Interviewer: How does a nanobody grip a site where greasy helical side chains lie among acids, bases and polar loops? That is the problem on this butyryltransferase from Pseudomonadota.

The target sequence is: MLKSKTIQLRLVQEDDAEFITQLRGDEKYNTHLSKCDTSVEAQRLWIRAYKEDEQQKKQFYFIIERLDGTKCGTVRLYDFKGVSFCWGSWILNHEKTRYAALESALLVYQFGFDVLGFKKCHFDVRKDNHAVNKFHKKFGARLVGDTDLDYLYEIYPSDIEPMKLKCEKILGR

The starting nanobody is: QLQLVESGGGLVQAGGSMRLSCAASRNVVNMVLGWHRQAPGKQRELVAKIYRRYTYYADSVKGRFTISRDNTKNTVYLQMNSLKVEDTAVYYCAAEDPERNPVYWGQGTQVTVSS

Backbone model:
């Protein structure tokens, strides 16, 4: 359990399959992520396999909840390569709190850098996902390349410090 | 790009057995593989899926059909036993990567079950 001021992250359980299926299938909240066959039973199959990876510390998939337990999103840390991790599968729905995007990103970086001990983070974002590209750039992400469809980013612990301090001020800390 | 090619379809009598194969053009070890079918005049429906050691079956085929995979051959199989006339359909192979890509489909193979 990773807690912030208005939201918390808890590890995905098999019983979350219905929520994840609905969240990933709703184009209003999942406009730029990869899609999969969304039957609830197929989603349970994927979660069972994921829990084996979680046990082996190969990836961590979280439900984003309001502090009262209301589910409002997902986020995942994965693709662990040497000193770097990736994160994504990041969706927030209409139950999110006002600053849930900032809070969840800070929790991800705290977990990846301080708990898991990674020295940097890497990720890609679809070029046409302008809101998410802008978000990561404001967070201090460095553009390091591109493909036909994606921008490639890296971010280091020192890069997030200005936004971390700004967010602490916004959240009254 | 991923290509999927089904084989093994054909004509079989009710009560009989048939095995479908689907070969992928590249490594699919990290993908969810599956079979769907479309009977004449009906929507395409999920039949079975496999990811690692975990499987899923539609209720209409449980106990009669078995999905399996051979990752060294990048191939997924559907063993169909105790076939019924209502199993008649075009069977499609599917592969998914939930993080990145659309579902990839094969061209389909016809299975016809005669009474």
């Amino acid at each position: 359990m990773l807690k912030s001021k208005t939201i918390q992250l808890r590890l995905v359980q098999e019983d979350d399959a219905e929520f994840i299926t609905q969240l990933r299938g709703d184009e209003k909240y999942n406009t730029h992520l990869s899609k999969c066959d969304t039957s609830v039973e197929a989603q349970r199959l994927w979660i069972r396999a994921y829990k084996e990876d979680e046990q082996q510390k190969k990836q961590f998939y979280f439900i984003i909840e309001r502090l009262d337990g209301t589910k409002c999103g997902t986020v995942r840390l994965y693709d662990f390569k040497g000193v770097s991790f990736c994160w994504g599968s990041w969706i927030l729905n209409h139950e999110k709190t006002r600053y849930a995007a900032l809070e969840s990103a800070l929790l991800v970086y705290q977990f990846g850098f301080d708990v898991l001990g990674f020295k940097k983070c890497h990720f890609d974002v679809r070029k046409d996902n302008h809101a998410v590209n802008k978000f990561h750039k404001k967070f201090g992400a460095r553009l390091v390349g591109d493909t036909d469809l994606d921008y490639l980013y890296e971010i280091y612990p020192s890069d997030i410090e200005p936004m971390k301090l700004k967010c602490e001020k916004i959240l009254g800390r | 790009q991923l290509q999927l090619v089904e084989s093994g379809g054909g004509l079989v009598q009710a009560g009989g057995s048939m095995r479908l194969s689907c070969a992928a053009s590249r490594n699919v070890v990290n993908m969810v593989l599956g079979w769907h079918r479309q009977a004449p005049g009906k929507q395409r429906e999920l039949v079975a899926k496999i990811y690692r050691r975990y499987t899923y079956y539609a209720d209409s085929v449980k106990g009669r059909f078995t999905i399996s995979r051979d990752n060294t051959k990048n191939t997924v199989y559907l063993q169909m036993n105790s076939l019924k006339v209502e199993d008649t359909a075009v069977y499609y192979c599917a592969a998914e990567d939930p993080e990145r890509n659309p579902v990839y489909w094969g061209q389909g193979t016809q299975v016809t079950v005669s009474s």

Designer: It has to cover nonpolar surface while giving partners to any polar groups it buries. Every structure and outcome here is computed, with no laboratory measurement behind it. Numbering is sequential along each chain, without an antibody scheme. Each step mutates the binder and is compared with the reference, the best design so far.

Interviewer: What does R52M do in CDR2?

Designer: Predicted binding is about the same, so the reference stays. Methionine gives up arginine's salt bridge to target D53 and only grazes target A49. New contacts elsewhere, including a hydrogen bond from binder Y51 to target W46, may compensate.

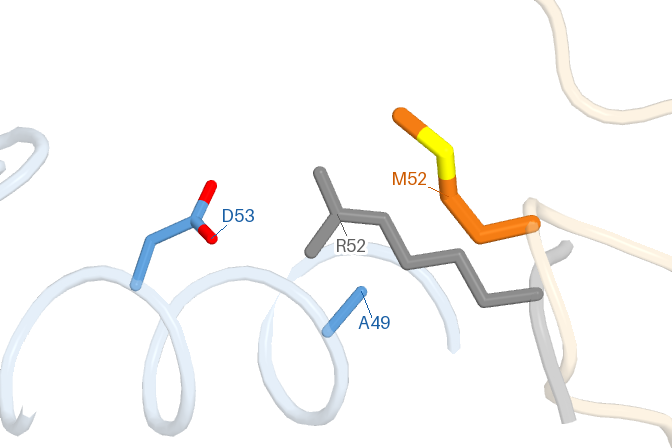
R52M beside target A49 and D53, with the old side chain gray, the new one orange and target residues blue. Each close-up shows one of several predicted models, with close polar atoms joined by dashes; a bond that most other predictions lack is treated as absent in the text.

Interviewer: And Y51S, next door?

Designer: It is predicted to bind worse. The tyrosine lies against target L45, W46 and A49, a nonpolar patch on the helix. With serine, the binder has no reliable placement, probably because so small a side chain cannot cover that patch.

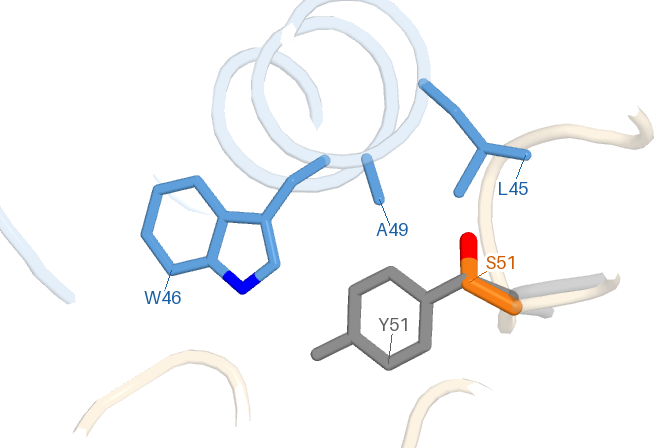
Y51S laid onto the earlier pose, with target L45, W46 and A49.

Interviewer: What about Y54R, also in CDR2?

Designer: The modelled interface deteriorates. Tyrosine rests on target L45, R48, A49 and E52, and hydrogen-bonds to that glutamate. Arginine could in principle pair with the acid, but the pose becomes uncertain. Losing the ring and bringing positive charge near target R48 may both count against it.

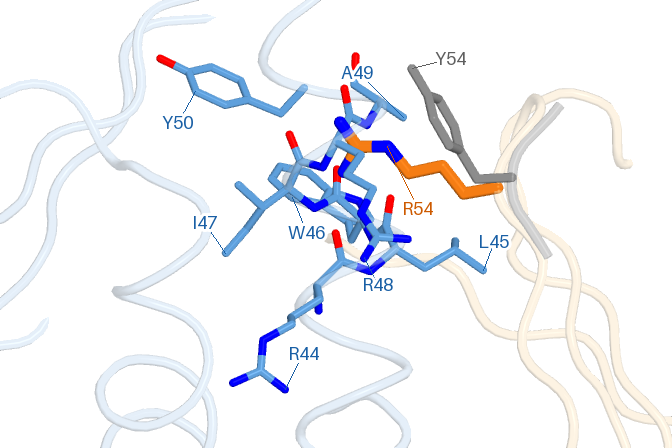
Y54R laid onto the earlier pose, with target residues R44 through Y50.

Interviewer: How does Y54L compare with the reference?

Designer: Predicted binding is worse here too, with no settled pose. Leucine is hydrophobic but lacks the flat ring and the hydroxyl that reaches target E52, which suggests that greasiness alone is insufficient.

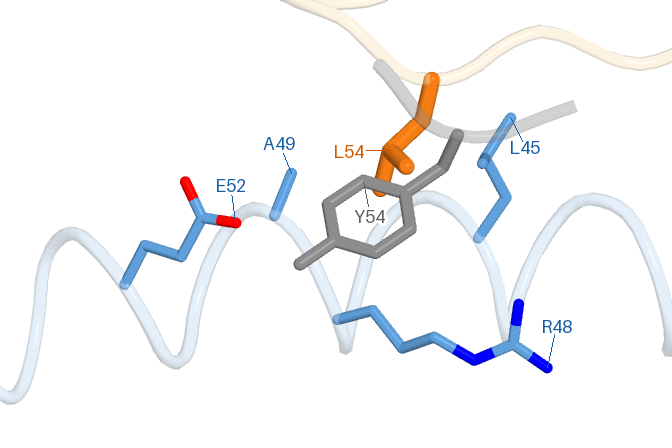
Y54L with target L45, R48, A49 and E52.

Interviewer: What happens with I50W in the same loop?

Designer: The variant is predicted to bind worse. Isoleucine only brushes target L45, so lost contact explains little. The tryptophan version cannot be placed with confidence; perhaps its bulk disturbs the shape of CDR2.

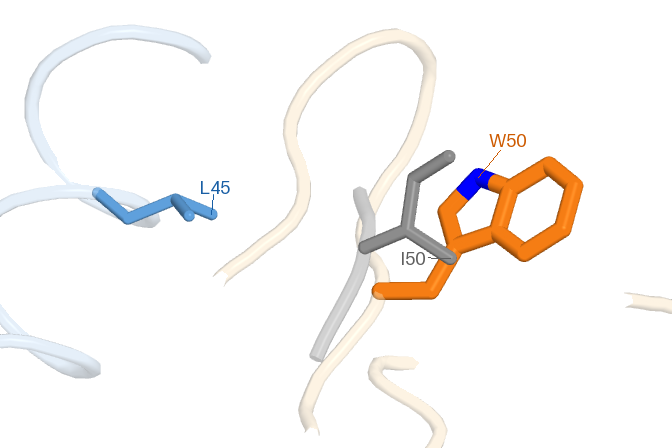
I50W with target L45.

Interviewer: Moving to CDR3, what does P102L do?

Designer: The modelled interface improves greatly, and this becomes the reference. Proline has no consistent target contact, and leucine just grazes target T38. The pose shifts, however: binder R52 settles against target A49, while binder Y54 leaves target L45. Such small contact changes hardly explain the gain. Removing proline's backbone constraint may let the loop sit differently.

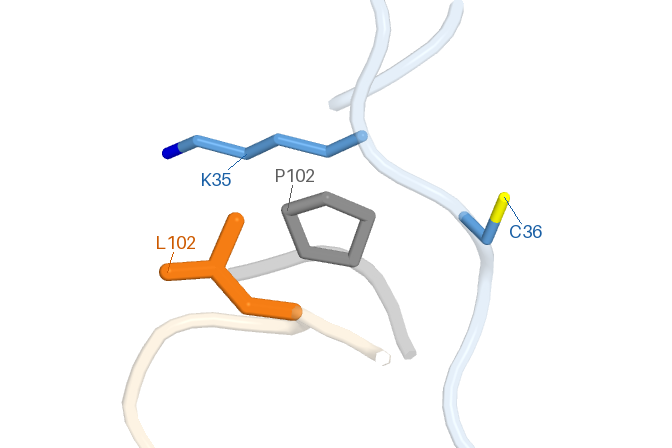
P102L with target K35 and C36, the old binder laid onto the new pose.

Interviewer: And P98V, at the other CDR3 proline?

Designer: It is predicted to bind better and is carried forward. Valine keeps the backbone hydrogen bond to target R24 and the packing against target A42 and W46, then adds target T38 and Q43. Its compact, branched side chain seems to fill the space between the target's loop and helix more fully.

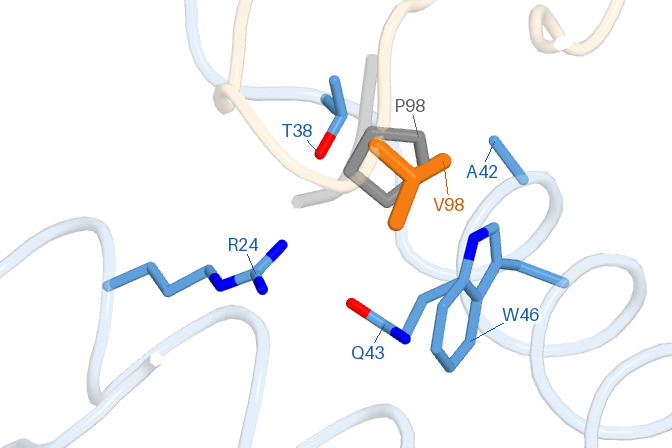
P98V with target R24, T38, A42, Q43 and W46.

Interviewer: What comes of E99D, one residue along?

Designer: The modelled interface deteriorates sharply. Aspartate keeps the salt bridge to target R76 but loses glutamate's hydrogen bond and packing with target W46, meeting target Y78 instead. The pose shifts, and despite some new contacts, binder L46 and K49 both leave target E41. Keeping the charge is evidently not enough when the side chain is a carbon shorter.

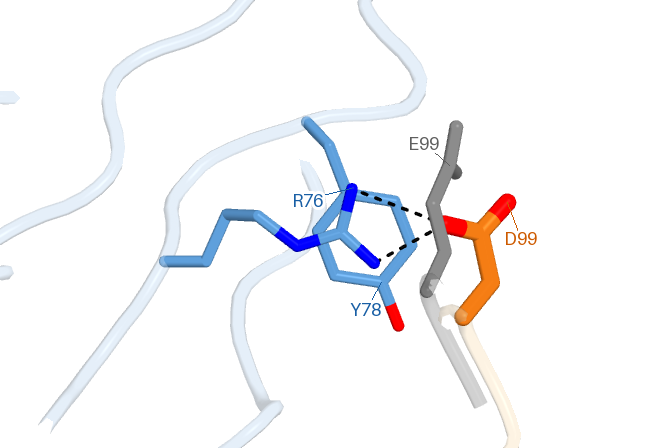
E99D with target R76 and Y78, the old binder laid onto the new pose.

Interviewer: How does E96W fare, near the start of CDR3?

Designer: Predicted binding worsens. Glutamate lies against target T38 and A42 and hydrogen-bonds to both the backbone and side chain of target S39. Tryptophan touches all three but makes neither bond, and binder N101 loses its hydrogen bond to target D37. This spot appears to favor an acceptor over extra bulk.

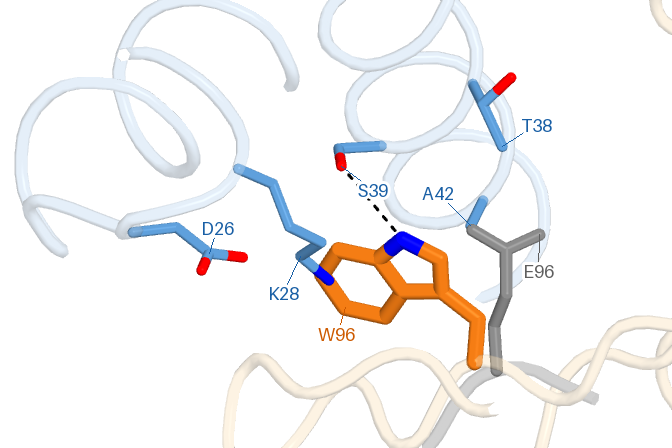
E96W with target T38, S39 and A42.

Interviewer: And its neighbor, with D97T?

Designer: That is predicted to bind far worse, with no dependable pose. Aspartate makes only glancing contact with target T38, so the contacts do not explain the drop. It may help hold CDR3 in shape.

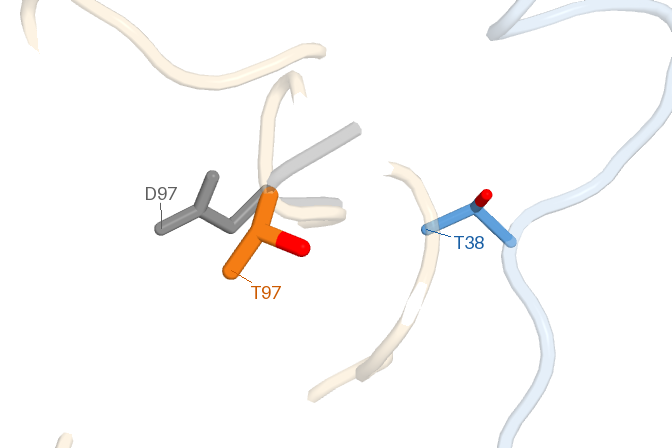
D97T laid onto the earlier pose, with target T38.

Interviewer: Back in CDR2, what does Y54G do?

Designer: The modelled interface deteriorates severely, and the binder's position becomes uncertain. Glycine removes the ring that covers target R48, A49 and E52, along with the hydrogen bond to that glutamate, and may loosen the loop. Together with arginine and leucine, it points to a need for tyrosine's combination of shape and polarity.

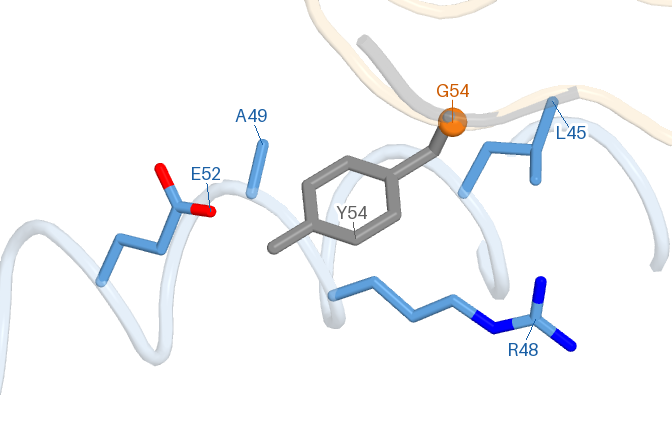
Y54G laid onto the earlier pose, with target L45, R48, A49 and E52.

Interviewer: What about L102G in CDR3?

Designer: It is predicted to bind worse. Leucine's light contacts with target C36 and T38 disappear, as does the hydrogen bond from binder N101 to target D37. Since leucine outranks both proline and glycine, it may support the loop without making it too rigid or too flexible.

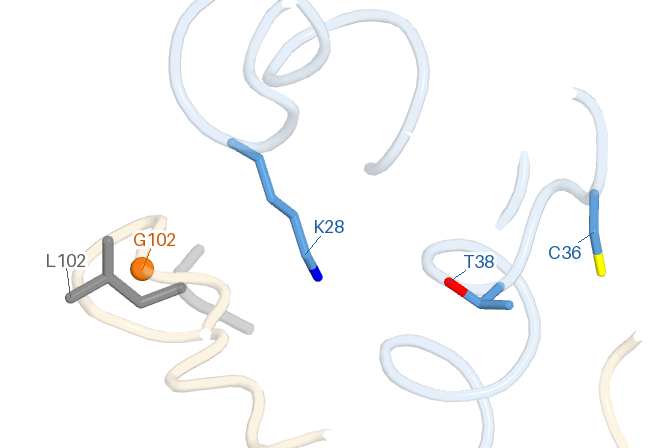
L102G with target K28, C36 and T38.

Interviewer: How does the V98R step turn out?

Designer: Predicted binding is far worse. Arginine keeps the backbone bond to target R24 and adds hydrogen bonds to target Q43 and Y61, but gives up valine's packing on target T38 and A42. It also puts positive charge beside target R24 and R76. The pose shifts, and binder E96 loses a hydrogen bond to target S39. Repulsion and size probably outweigh the new bonds.

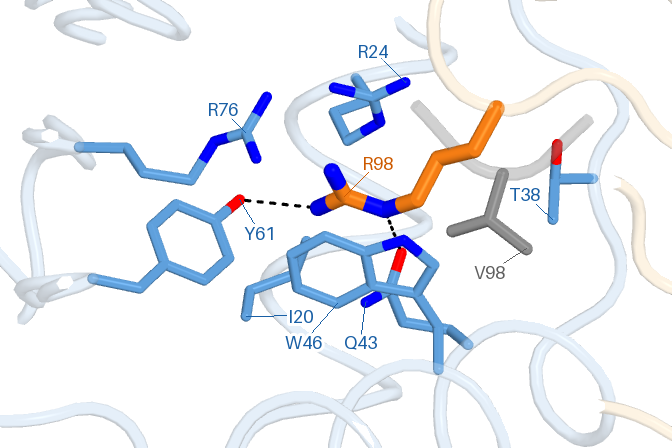
V98R with target R24, Q43, W46, Y61 and R76.

Interviewer: And R53P in CDR2?

Designer: The modelled interface deteriorates. Arginine forms a salt bridge with target E52, whereas proline makes no lasting contact. Losing that charge pair is the simplest reading, though proline may also strain the loop.

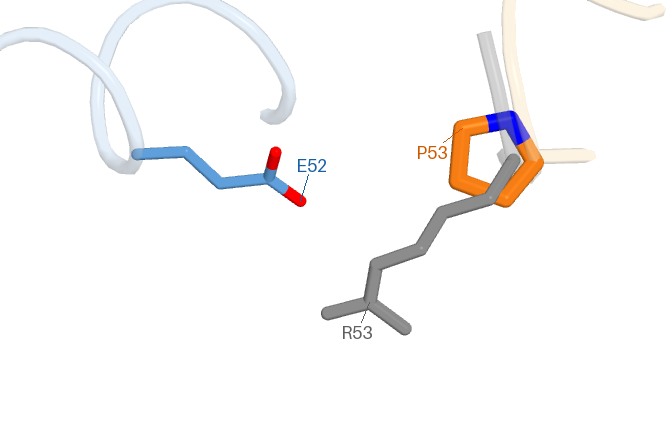
R53P with target E52.

Interviewer: What does N101E do in CDR3?

Designer: This variant is predicted to bind worse. Asparagine hydrogen-bonds to target D37 and to both the side chain and backbone of target T38. Glutamate trades that network for a salt bridge to target R24. An amide can both donate and accept hydrogen bonds, which likely suits this loop better than another acid near target D37.

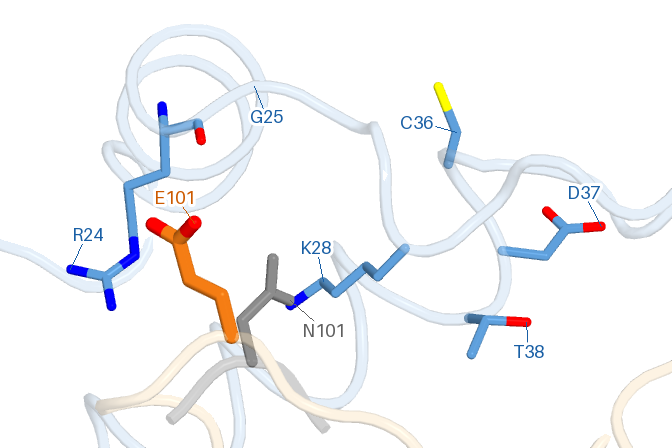
N101E with target R24, D37 and T38.

Interviewer: Over in CDR1, what about V32A?

Designer: Predicted binding gets worse. Both residues touch target A42, but with alanine, binder R52 loses its hydrogen bond to the backbone of target A49, and binder K49 replaces binder Y56 against target L45. Valine's extra bulk may help seat CDR2 along the helix.

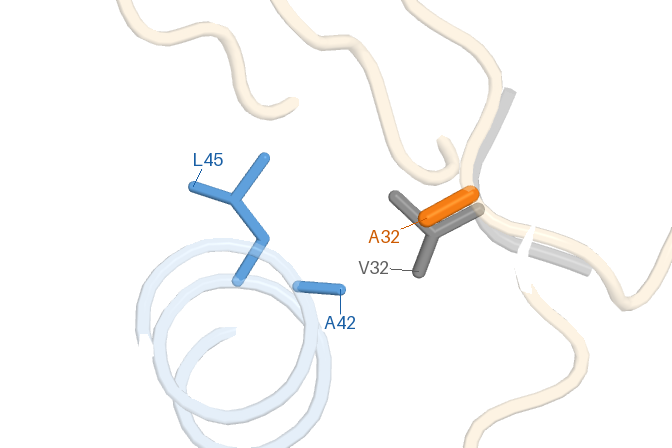
V32A with target A42 and L45.

Interviewer: What happens with E99P in CDR3?

Designer: The modelled interface improves, making this the new reference. Proline gives up the salt bridge to target R76 and the hydrogen bond to target W46, yet nestles against both residues. Binder V103 also gains contact with target C36 and D37. Given the aspartate result, staying against the tryptophan seems to matter more than charge, and proline may steady the loop.

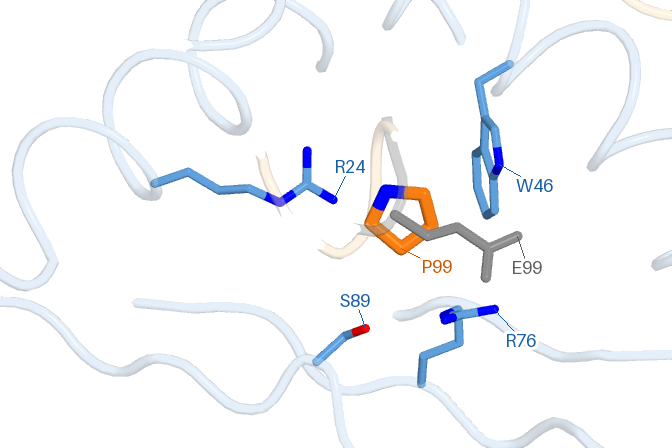
E99P with target R24, W46, R76 and S89.

Interviewer: And Y56D in CDR2?

Designer: Predicted binding is essentially unchanged, so the reference keeps tyrosine. Aspartate still touches target L45 but loses contact with target E41. This ring appears more dispensable than those of binder Y51 and Y54.

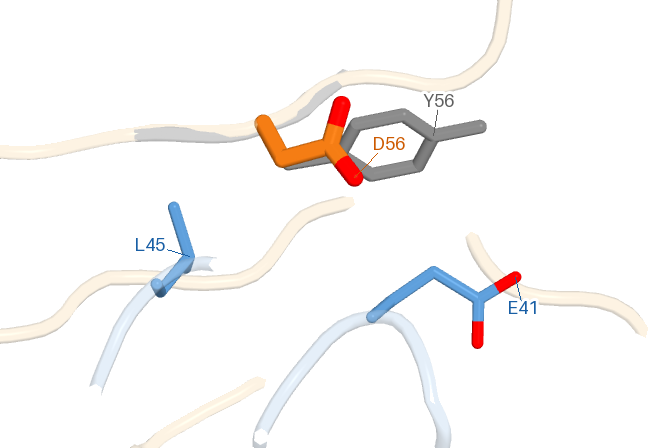
Y56D with target E41 and L45.

Interviewer: Which design ranks highest overall?

Designer: The one carrying the mutations P102L, P98V and E99P. It is predicted to bind far better than the start, with a confidently modelled interface.

Its sequence is: QLQLVESGGGLVQAGGSMRLSCAASRNVVNMVLGWHRQAPGKQRELVAKIYRRYTYYADSVKGRFTISRDNTKNTVYLQMNSLKVEDTAVYYCAAEDVPRNLVYWGQGTQVTVSS

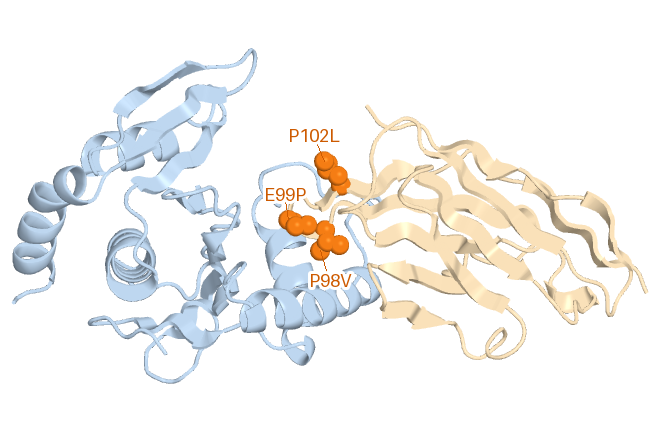
The whole final complex, with the target pale blue, the binder pale orange and side chains that differ from the start as orange spheres.

Interviewer: So what does this target want from a binder?

Designer: Along the helix, the predictions favor two binder tyrosines: Y51 over target L45, W46 and A49, and Y54 with its hydrogen bond to target E52. Binder R53 supplies a positive partner for that same acid, and binder V32 sits on target A42. Binder positions 52 and 56 each tolerate the one substitution tried.

In CDR3, they favor compact nonpolar residues, V98 and P99, against target W46, and precise polar partners for the target's loop: binder E96 for target S39, and binder N101 for target D37 and T38. They also favor keeping binder I50, D97 and L102, although these hardly touch the target.

They disfavor positive charge beside target R24 and R76, tryptophan at binder positions 50 or 96, stripping the rings from binder Y51 or Y54, and trading a hydrogen-bond network for a salt bridge.